Side-chain choices in a nanobody against an EthD domain-containing protein

Our target is an EthD domain-containing protein from Hyphomicrobiales: MKAQYAKRIGFLTKREDMTKEHFVQHWRTVHAQLCKKIPGLKRYAINFIDRDVYPNAGYDGFSELWFESKEAHDASFSSPEGKTLLADLPNFTSTICGVIAYEERFIWPADDGLGSEARLDTGH

Our starting nanobody, numbered sequentially along its chain, is: QLQLVESGGGLVQAGGSMRLSCAASGTIIQYTVGWHRQAPGKQRELVAKIRAEETDYDDSVKGRFTISRDNTKNTVYLQMNSLKVEDTAVYYCAAVALPENPSLYWGQGTQVTVSS

A model of the two together, with the target as the first chain:
């Protein structure tokens, strides 16, 4: 059976005492630098939600973190680097909601080597 | 669903000492617990945090403040010595849980006022 990717999605809200600009800057720099250090991370993206345009969204943004498996995700967040990452959340967030999701891809660019799908590397 | 209640704040003279308590409604051993403070007109900033036996402090409080934990009372303490007027702030407790059930909890805050 093909191994399933595990994608962590972390929904975040900004603290009331911060500007939107400071929230974005902390996440983009401090928090993202910590996140890039966690073991087993294959892809990483952060997404900012404009709550002036989407006032009912409930969050100011969300992260997307890809791991080869749920086991790799769990090991990553139990590591010293993972614990340090989570400990940064109060520095810029009011609430969080973290979930693990399993992507189903329907229209997708050419395989970039993520996951258990073999690349056809016979492009010799 | 963890609830955090800070206590121990009040008025103190510069050079004095004060101990803050963050009482949790349940077990906190798996959490990273931190004290943050917000001075008037400023953003909330981390002061100290504790995870298991590991502690970390902002440079402005090193040597003056000590964070500690009593797991039998589900309480985290901030011992503040050699207090300065610049330490005047609302102090908040925050707890961050393990990744399998990620959560972030804030207390309501306790006022610390240091008079010259």
């Amino acid at each position: 059976m093909k191994a399933q990717y595990a994608k962590r999605i972390g929904f975040l809200t900004k603290r009331e005492d911060m500007t939107k600009e400071h929230f974005v800057q902390h996440w983009r720099t401090v928090h993202a630098q910590l996140c890039k250090k966690i073991p087993g991370l294959k892809r990483y993206a952060i997404n900012f939600i404009d709550r002036d345009v989407y006032p009912n969204a409930g969050y100011d943004g969300f992260s997307e973190l890809w791991f080869e498996s749920k086991e790799a995700h769990d090991a990553s967040f139990s590591s010293p680097e993972g614990k340090t990452l989570l400990a940064d959340l109060p520095n810029f967030t009011s609430t969080i909601c973290g979930v693990i999701a399993y992507e189903e891809r329907f229209i997708w660019p050419a395989d970039d080597g993520l996951g258990s799908e073999a690349r056809l590397d016979t492009g010799h | 669903q963890l609830q955090l209640v800070e206590s121990g704040g009040g008025l103190v003279q510069a050079g004095g000492s004060m101990r803050l308590s963050c009482a949790a409604s349940g077990t906190i051993i798996q959490y990273t617990v931190g004290w943050h403070r917000q001075a008037p007109g400023k953003q909330r900033e981390l002061v100290a945090k504790i995870r298991a036996e590991e502690t970390d402090y902002d440079d402005s409080v090193k040597g003056r403040f000590t964070i500690s934990r009593d797991n039998t009372k589900n309480t985290v303490y901030l011992q503040m010595n050699s207090l300065k007027v610049e330490d005047t702030a609302v102090y908040y407790c925050a707890a961050v849980a393990l990744p399998e059930n990620p959560s972030l909890y804030w207390g309501q805050g306790t006022q610390v006022t240091v008079s010259s």

Every structure and binding outcome here comes from prediction rather than measurement.

We begin with R51N+V96W. The nanobody's R51 lies against target K83 and hydrogen-bonds to its backbone, while V96 rests on target L86 and P90. The predicted effect on binding, judged against the start, is a large reduction. No reliable pose emerges. Tryptophan may be too bulky, but we cannot separate that from losing the arginine.

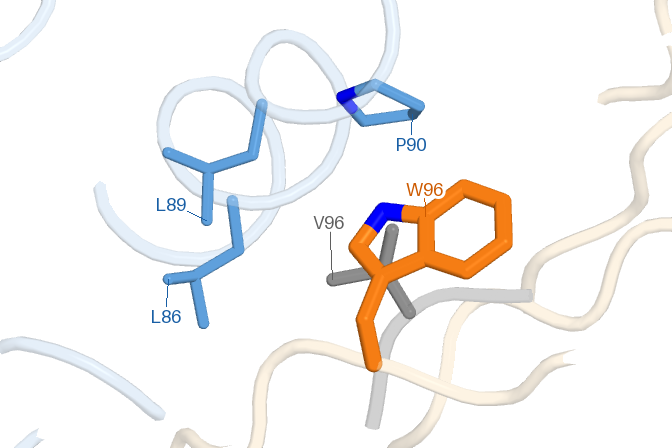
V96W beside target L86, L89 and P90, with the old side chain gray, the new one orange and the target blue. These views use one predicted model apiece and draw its polar contacts as dashes; the text follows the consensus of the predictions, so the two can differ.

Next comes P99G+E100P, in CDR3. P99 grazes target F77, and E100 sits near the similarly charged target D74. For this binder, the pair is predicted to help binding greatly, and it becomes our incumbent, the best design so far. P100 packs against target D74 and makes a backbone hydrogen bond to target R8, while G99 skims the surface. Relief of charge repulsion is a plausible reason, though glycine's flexibility may contribute.

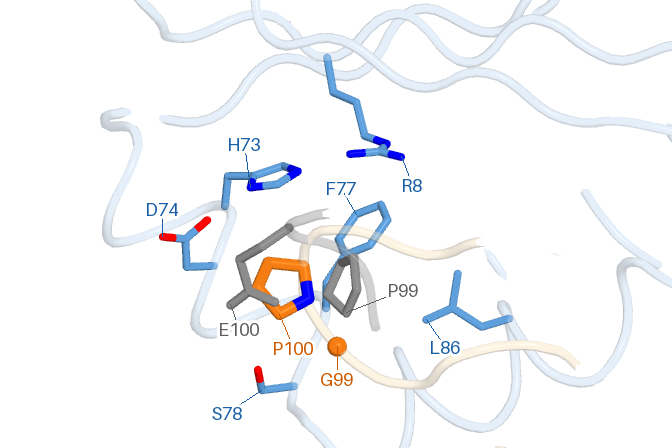
P99G+E100P among target R8, D74, F77, S78 and L86.

Q30D changes a CDR1 residue with no lasting target contact. It probably leaves the modelled binder holding on about as tightly, so we keep Q30. The aspartate finds no steady partner either, which may be why its charge matters little.

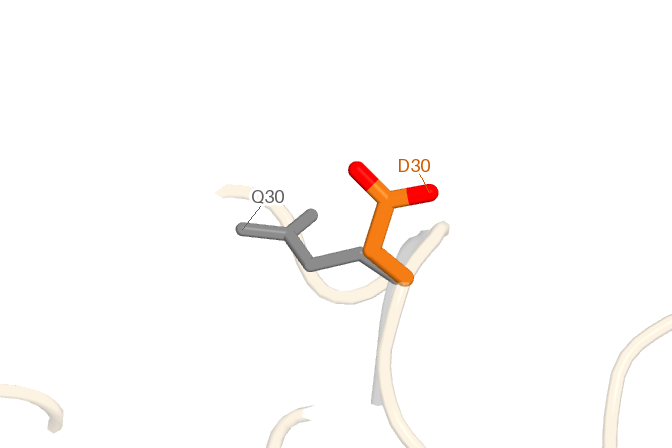
Q30D, with no target residue near enough to draw.

Back in CDR3, A97R replaces an alanine that just brushes target L86. In the prediction, it appears to boost binding, and we carry it forward. Arginine makes the same faint contact, so the contacts do not explain the gain.

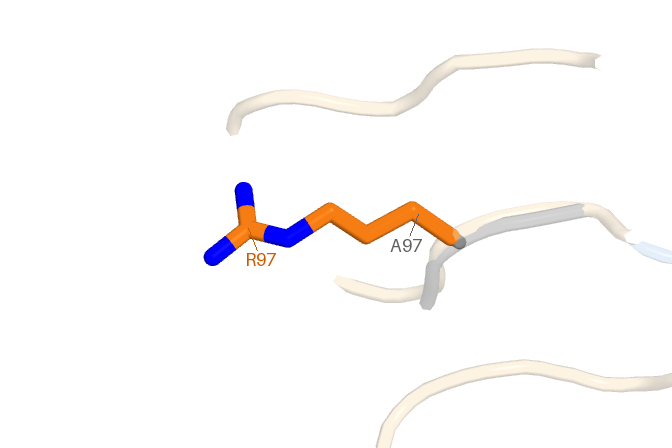
A97R, with no target residue close enough to be shown.

Now take T32P+S103M. T32, in CDR1, leans on target A87, and S103, in CDR3, grazes target I96. The computed verdict is unfavorable. Both new residues keep those contacts, but the binder's P102 trades target F77 for I96, so a shift in CDR3 may be responsible.

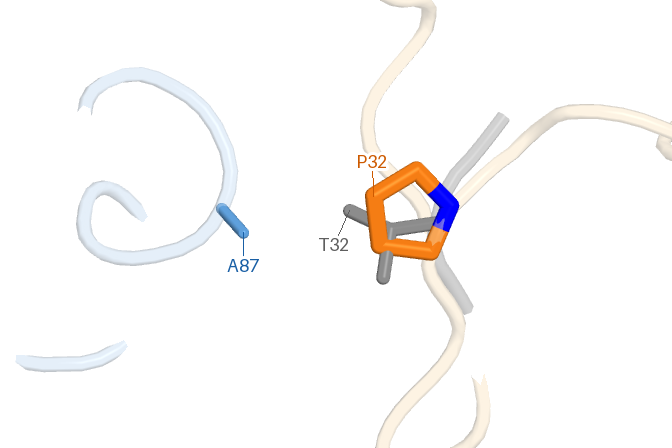
T32P next to target A87.

P102F changes the CDR3 proline seated against target R8, F77 and L86. With this mutation in place, the nanobody is expected to bind more loosely. Phenylalanine keeps those partners and adds target L89 and I96, so the contacts alone do not account for the loss.

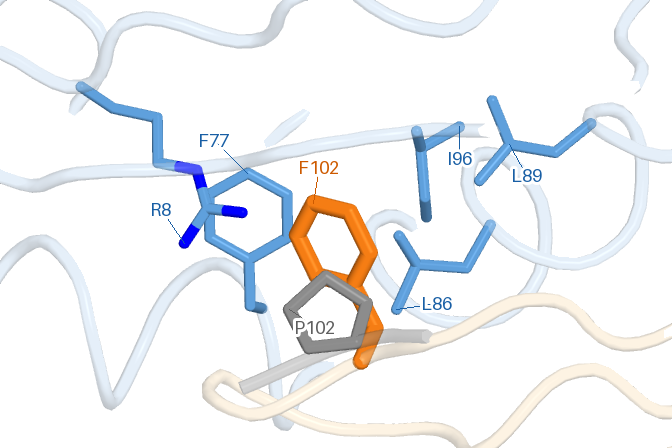
P102F among target R8, F77, L86, L89 and I96.

In R51E+G99Y, both original residues touch only lightly, R51 at target K83 and G99 at target F77, S78 and L86. Against the incumbent, the predicted effect is a steep drop in binding. E51 still grazes K83, and Y99 hydrogen-bonds to target D74, but the binder's P100 and P102 lose target D74 and R8, respectively. Tyrosine may be displacing its neighbors.

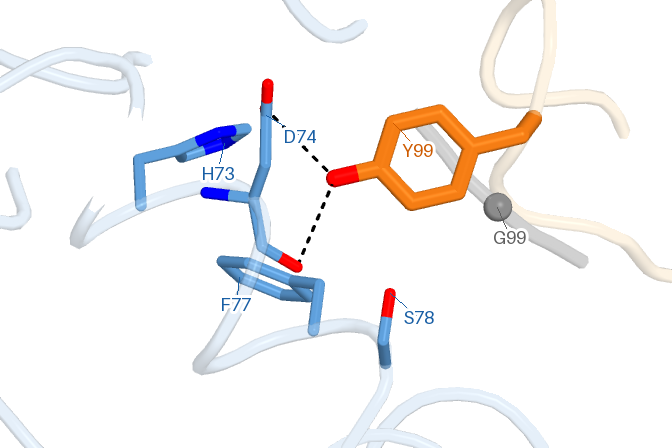
G99Y near target H73, D74, F77 and S78, with the old binder laid onto the new pose.

T32R+A94L changes the threonine on target A87 and the CDR3 alanine on target P90. This pair is predicted to hinder binding severely. There is no trustworthy pose to inspect, though either larger side chain could crowd the interface.

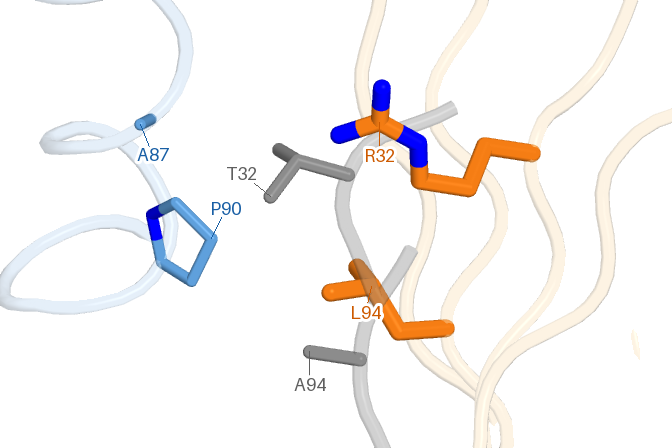
T32R+A94L beside target A87 and P90.

G99F changes only the glycine that skims target F77, S78 and L86. It probably leaves the modelled binder attached far less tightly. Phenylalanine takes over target D74 from the binder's P100, and P102 loses target F77. The resemblance to the tyrosine variant suggests that an aromatic ring here pushes the loop out of place.

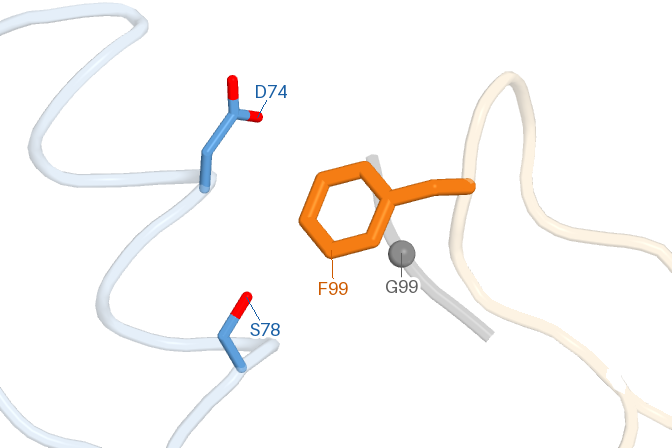
G99F near target D74 and S78, with the old binder laid onto the new pose.

Consider L98V+P102W. In CDR3, L98 lies against target K83 and L86, and P102 against target R8, F77 and L86. In the calculation, the pair appears to compromise binding badly. V98 keeps only K83, W102 adds target I96, and framework W106 loses target R15. The shorter reach of valine and the bulk of tryptophan could both contribute.

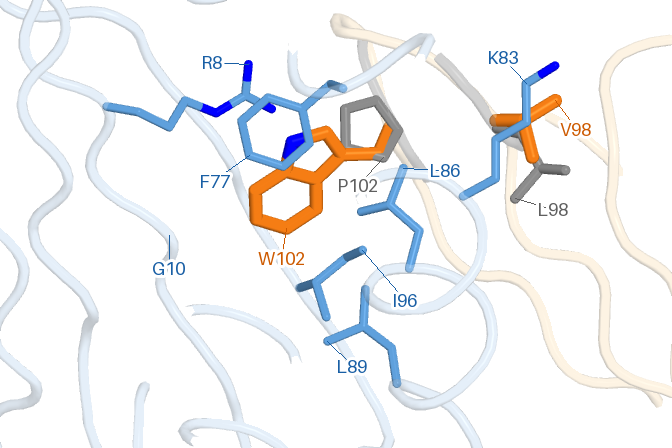
L98V+P102W among target R8, F77, K83, L86 and I96.

With R97P+L104N, we change an arginine grazing target L86 and a CDR3 leucine nestled against target P90, T93 and I96. The predicted verdict is strongly unfavorable, and no dependable pose results. Asparagine may suit that largely nonpolar patch poorly, and proline may distort the loop.

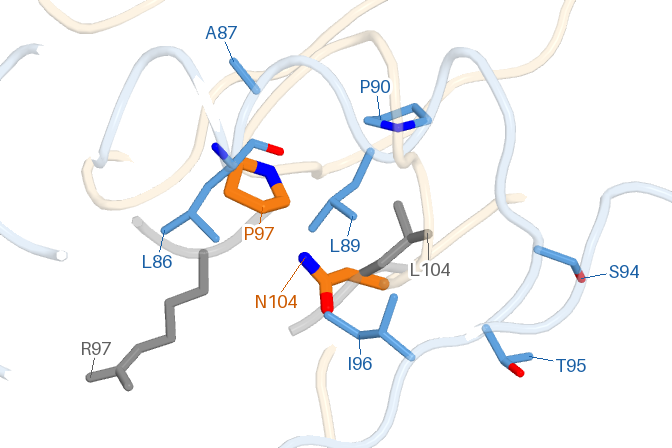
R97P+L104N near target L86, P90 and I96, with the variant laid onto the earlier design's pose.

L98W+P102D returns to the leucine on target K83 and L86 and the proline on target R8, F77 and L86. Once both are replaced, the nanobody is expected to bind far more loosely. W98 spreads across target R8, F77, L85, L86 and L89, and D102 forms a salt bridge with R8. Yet the binder's P100 loses target D74 and W106 loses target R15, so the attractive new contacts may cost the original fit.

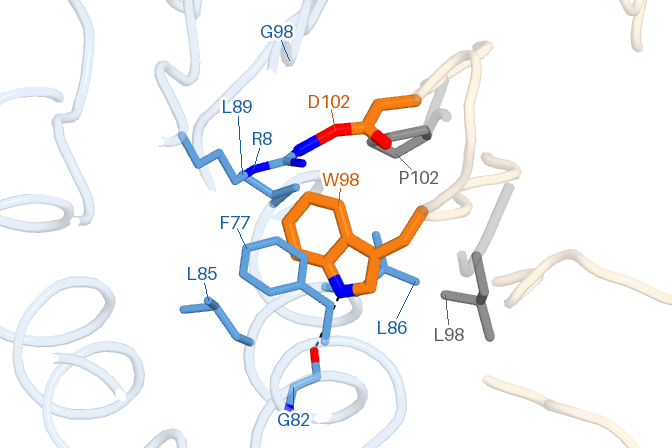
L98W+P102D among target R8, F77, L85, L86 and L89, with the old binder laid onto the new pose.

T32S+R51Y changes the CDR1 threonine resting on target A87 and the CDR2 arginine brushing target K83. Judged against the incumbent, the predicted effect is an improvement, and we keep both mutations. S32 only grazes A87, while Y51 packs against K83 and hydrogen-bonds to it. Tyrosine plausibly suits lysine's long, partly nonpolar side chain, although serine's share remains unknown.

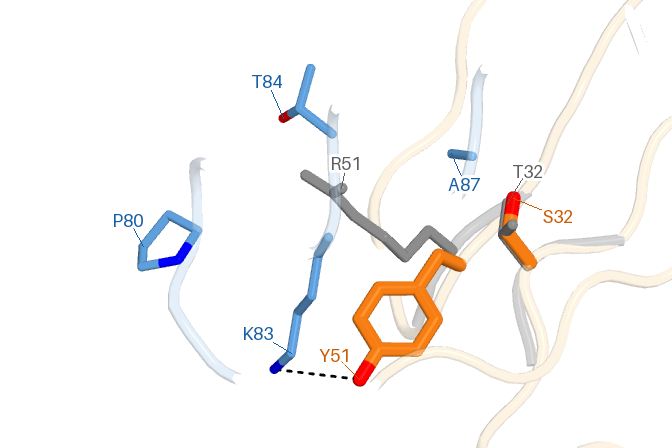
T32S+R51Y beside target P80, K83, T84 and A87.

P100Y+P102M replaces two prolines, the first on target D74 and the second on target R8, F77 and L86. For this binder, the pair is predicted to hinder binding. Those contacts survive, Y100 makes a backbone hydrogen bond to target R8, and M102 reaches target I96. Perhaps the loop loses useful stiffness. Framework R44 also comes near the like-charged target R15.

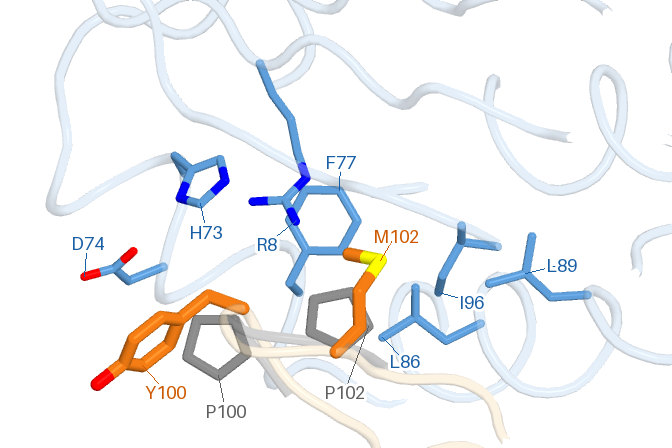
P100Y+P102M among target R8, D74, F77, L86 and I96.

In K49R+V96L, the CDR2 lysine starts out grazing target A87, and the valine sits on target L86 and P90. The pair probably leaves the modelled binder holding less tightly. R49 remains peripheral, L96 exchanges target L86 for A87, and the binder's A94 loses target P90. The longer leucine may lift its neighbor away.

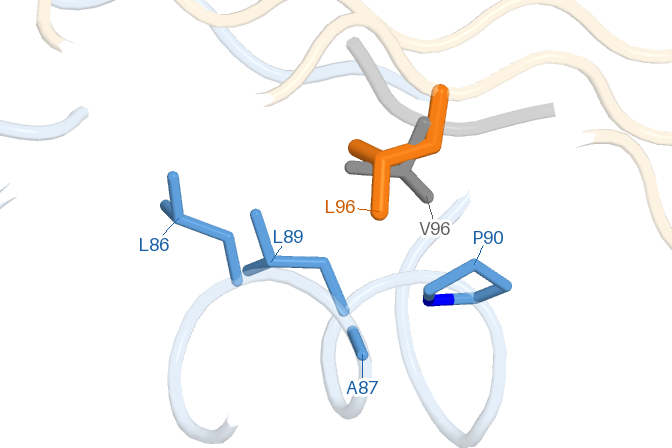
V96L beside target L86, A87, L89 and P90.

S103T+L104F changes the serine brushing target I96 and the leucine against target P90, T93, S94 and I96. By prediction, it appears to compromise binding heavily. T103 still just brushes I96, and F104 adds target L89 and T95. However, framework W106 loses its packing against target R15 and S94 and its hydrogen bond to the target T93 backbone, suggesting that the new ring dislodges it.

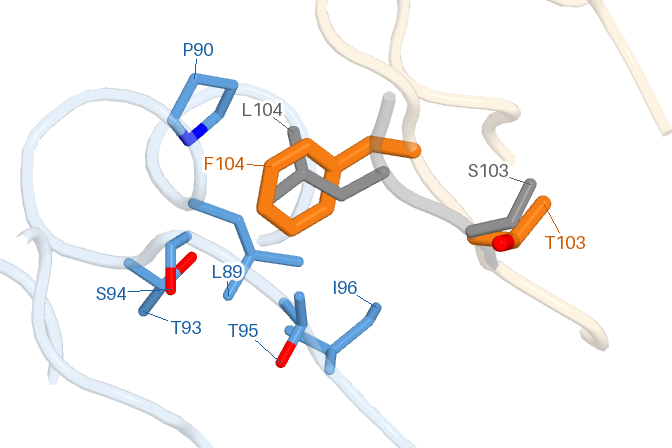
S103T+L104F among target L89, P90, T93, S94, T95 and I96.

The best design overall carries T32S+R51Y+A97R+P99G+E100P. It has a confidently modelled interface and is predicted to bind far better than the start. Its sequence is: QLQLVESGGGLVQAGGSMRLSCAASGTIIQYSVGWHRQAPGKQRELVAKIYAEETDYDDSVKGRFTISRDNTKNTVYLQMNSLKVEDTAVYYCAAVRLGPNPSLYWGQGTQVTVSS

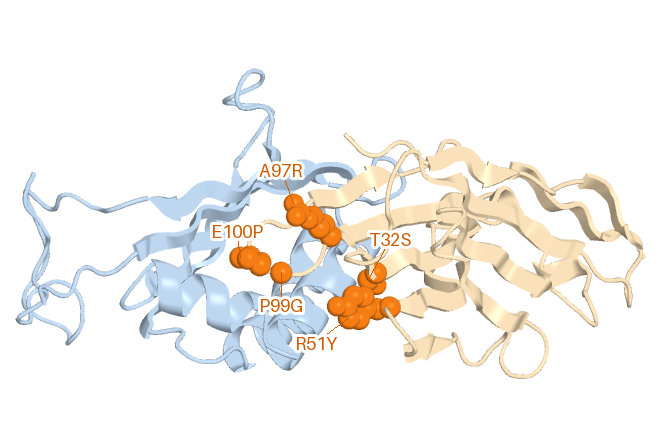
The final complex, with the target pale blue, the binder pale orange and side chains that differ from the start as orange spheres.

So what does this target want? The predictions favor compact nonpolar side chains around target L86 and P90, supplied by the binder's A94, V96, L98 and L104. The framework takes part too, although no variant tests it: H36 and W106 meet target P90, Q43 hydrogen-bonds to target H22, and R44 makes backbone hydrogen bonds with target R15 and D17.

In CDR3, the predictions favor glycine at 99 and prolines at 100 and 102, facing target D74, R8 and F77, along with arginine at 97 for reasons the contacts leave open. Tyrosine at 51 against target K83 is favored in company with serine at 32. They argue against an acidic residue beside target D74, against aromatic rings at binder positions 99 and 102 and, less certainly because those mutations come in pairs, against extra bulk at 94, 96, 98 and 104. On this surface, a side chain that touches more of the target often does so at its neighbors' expense.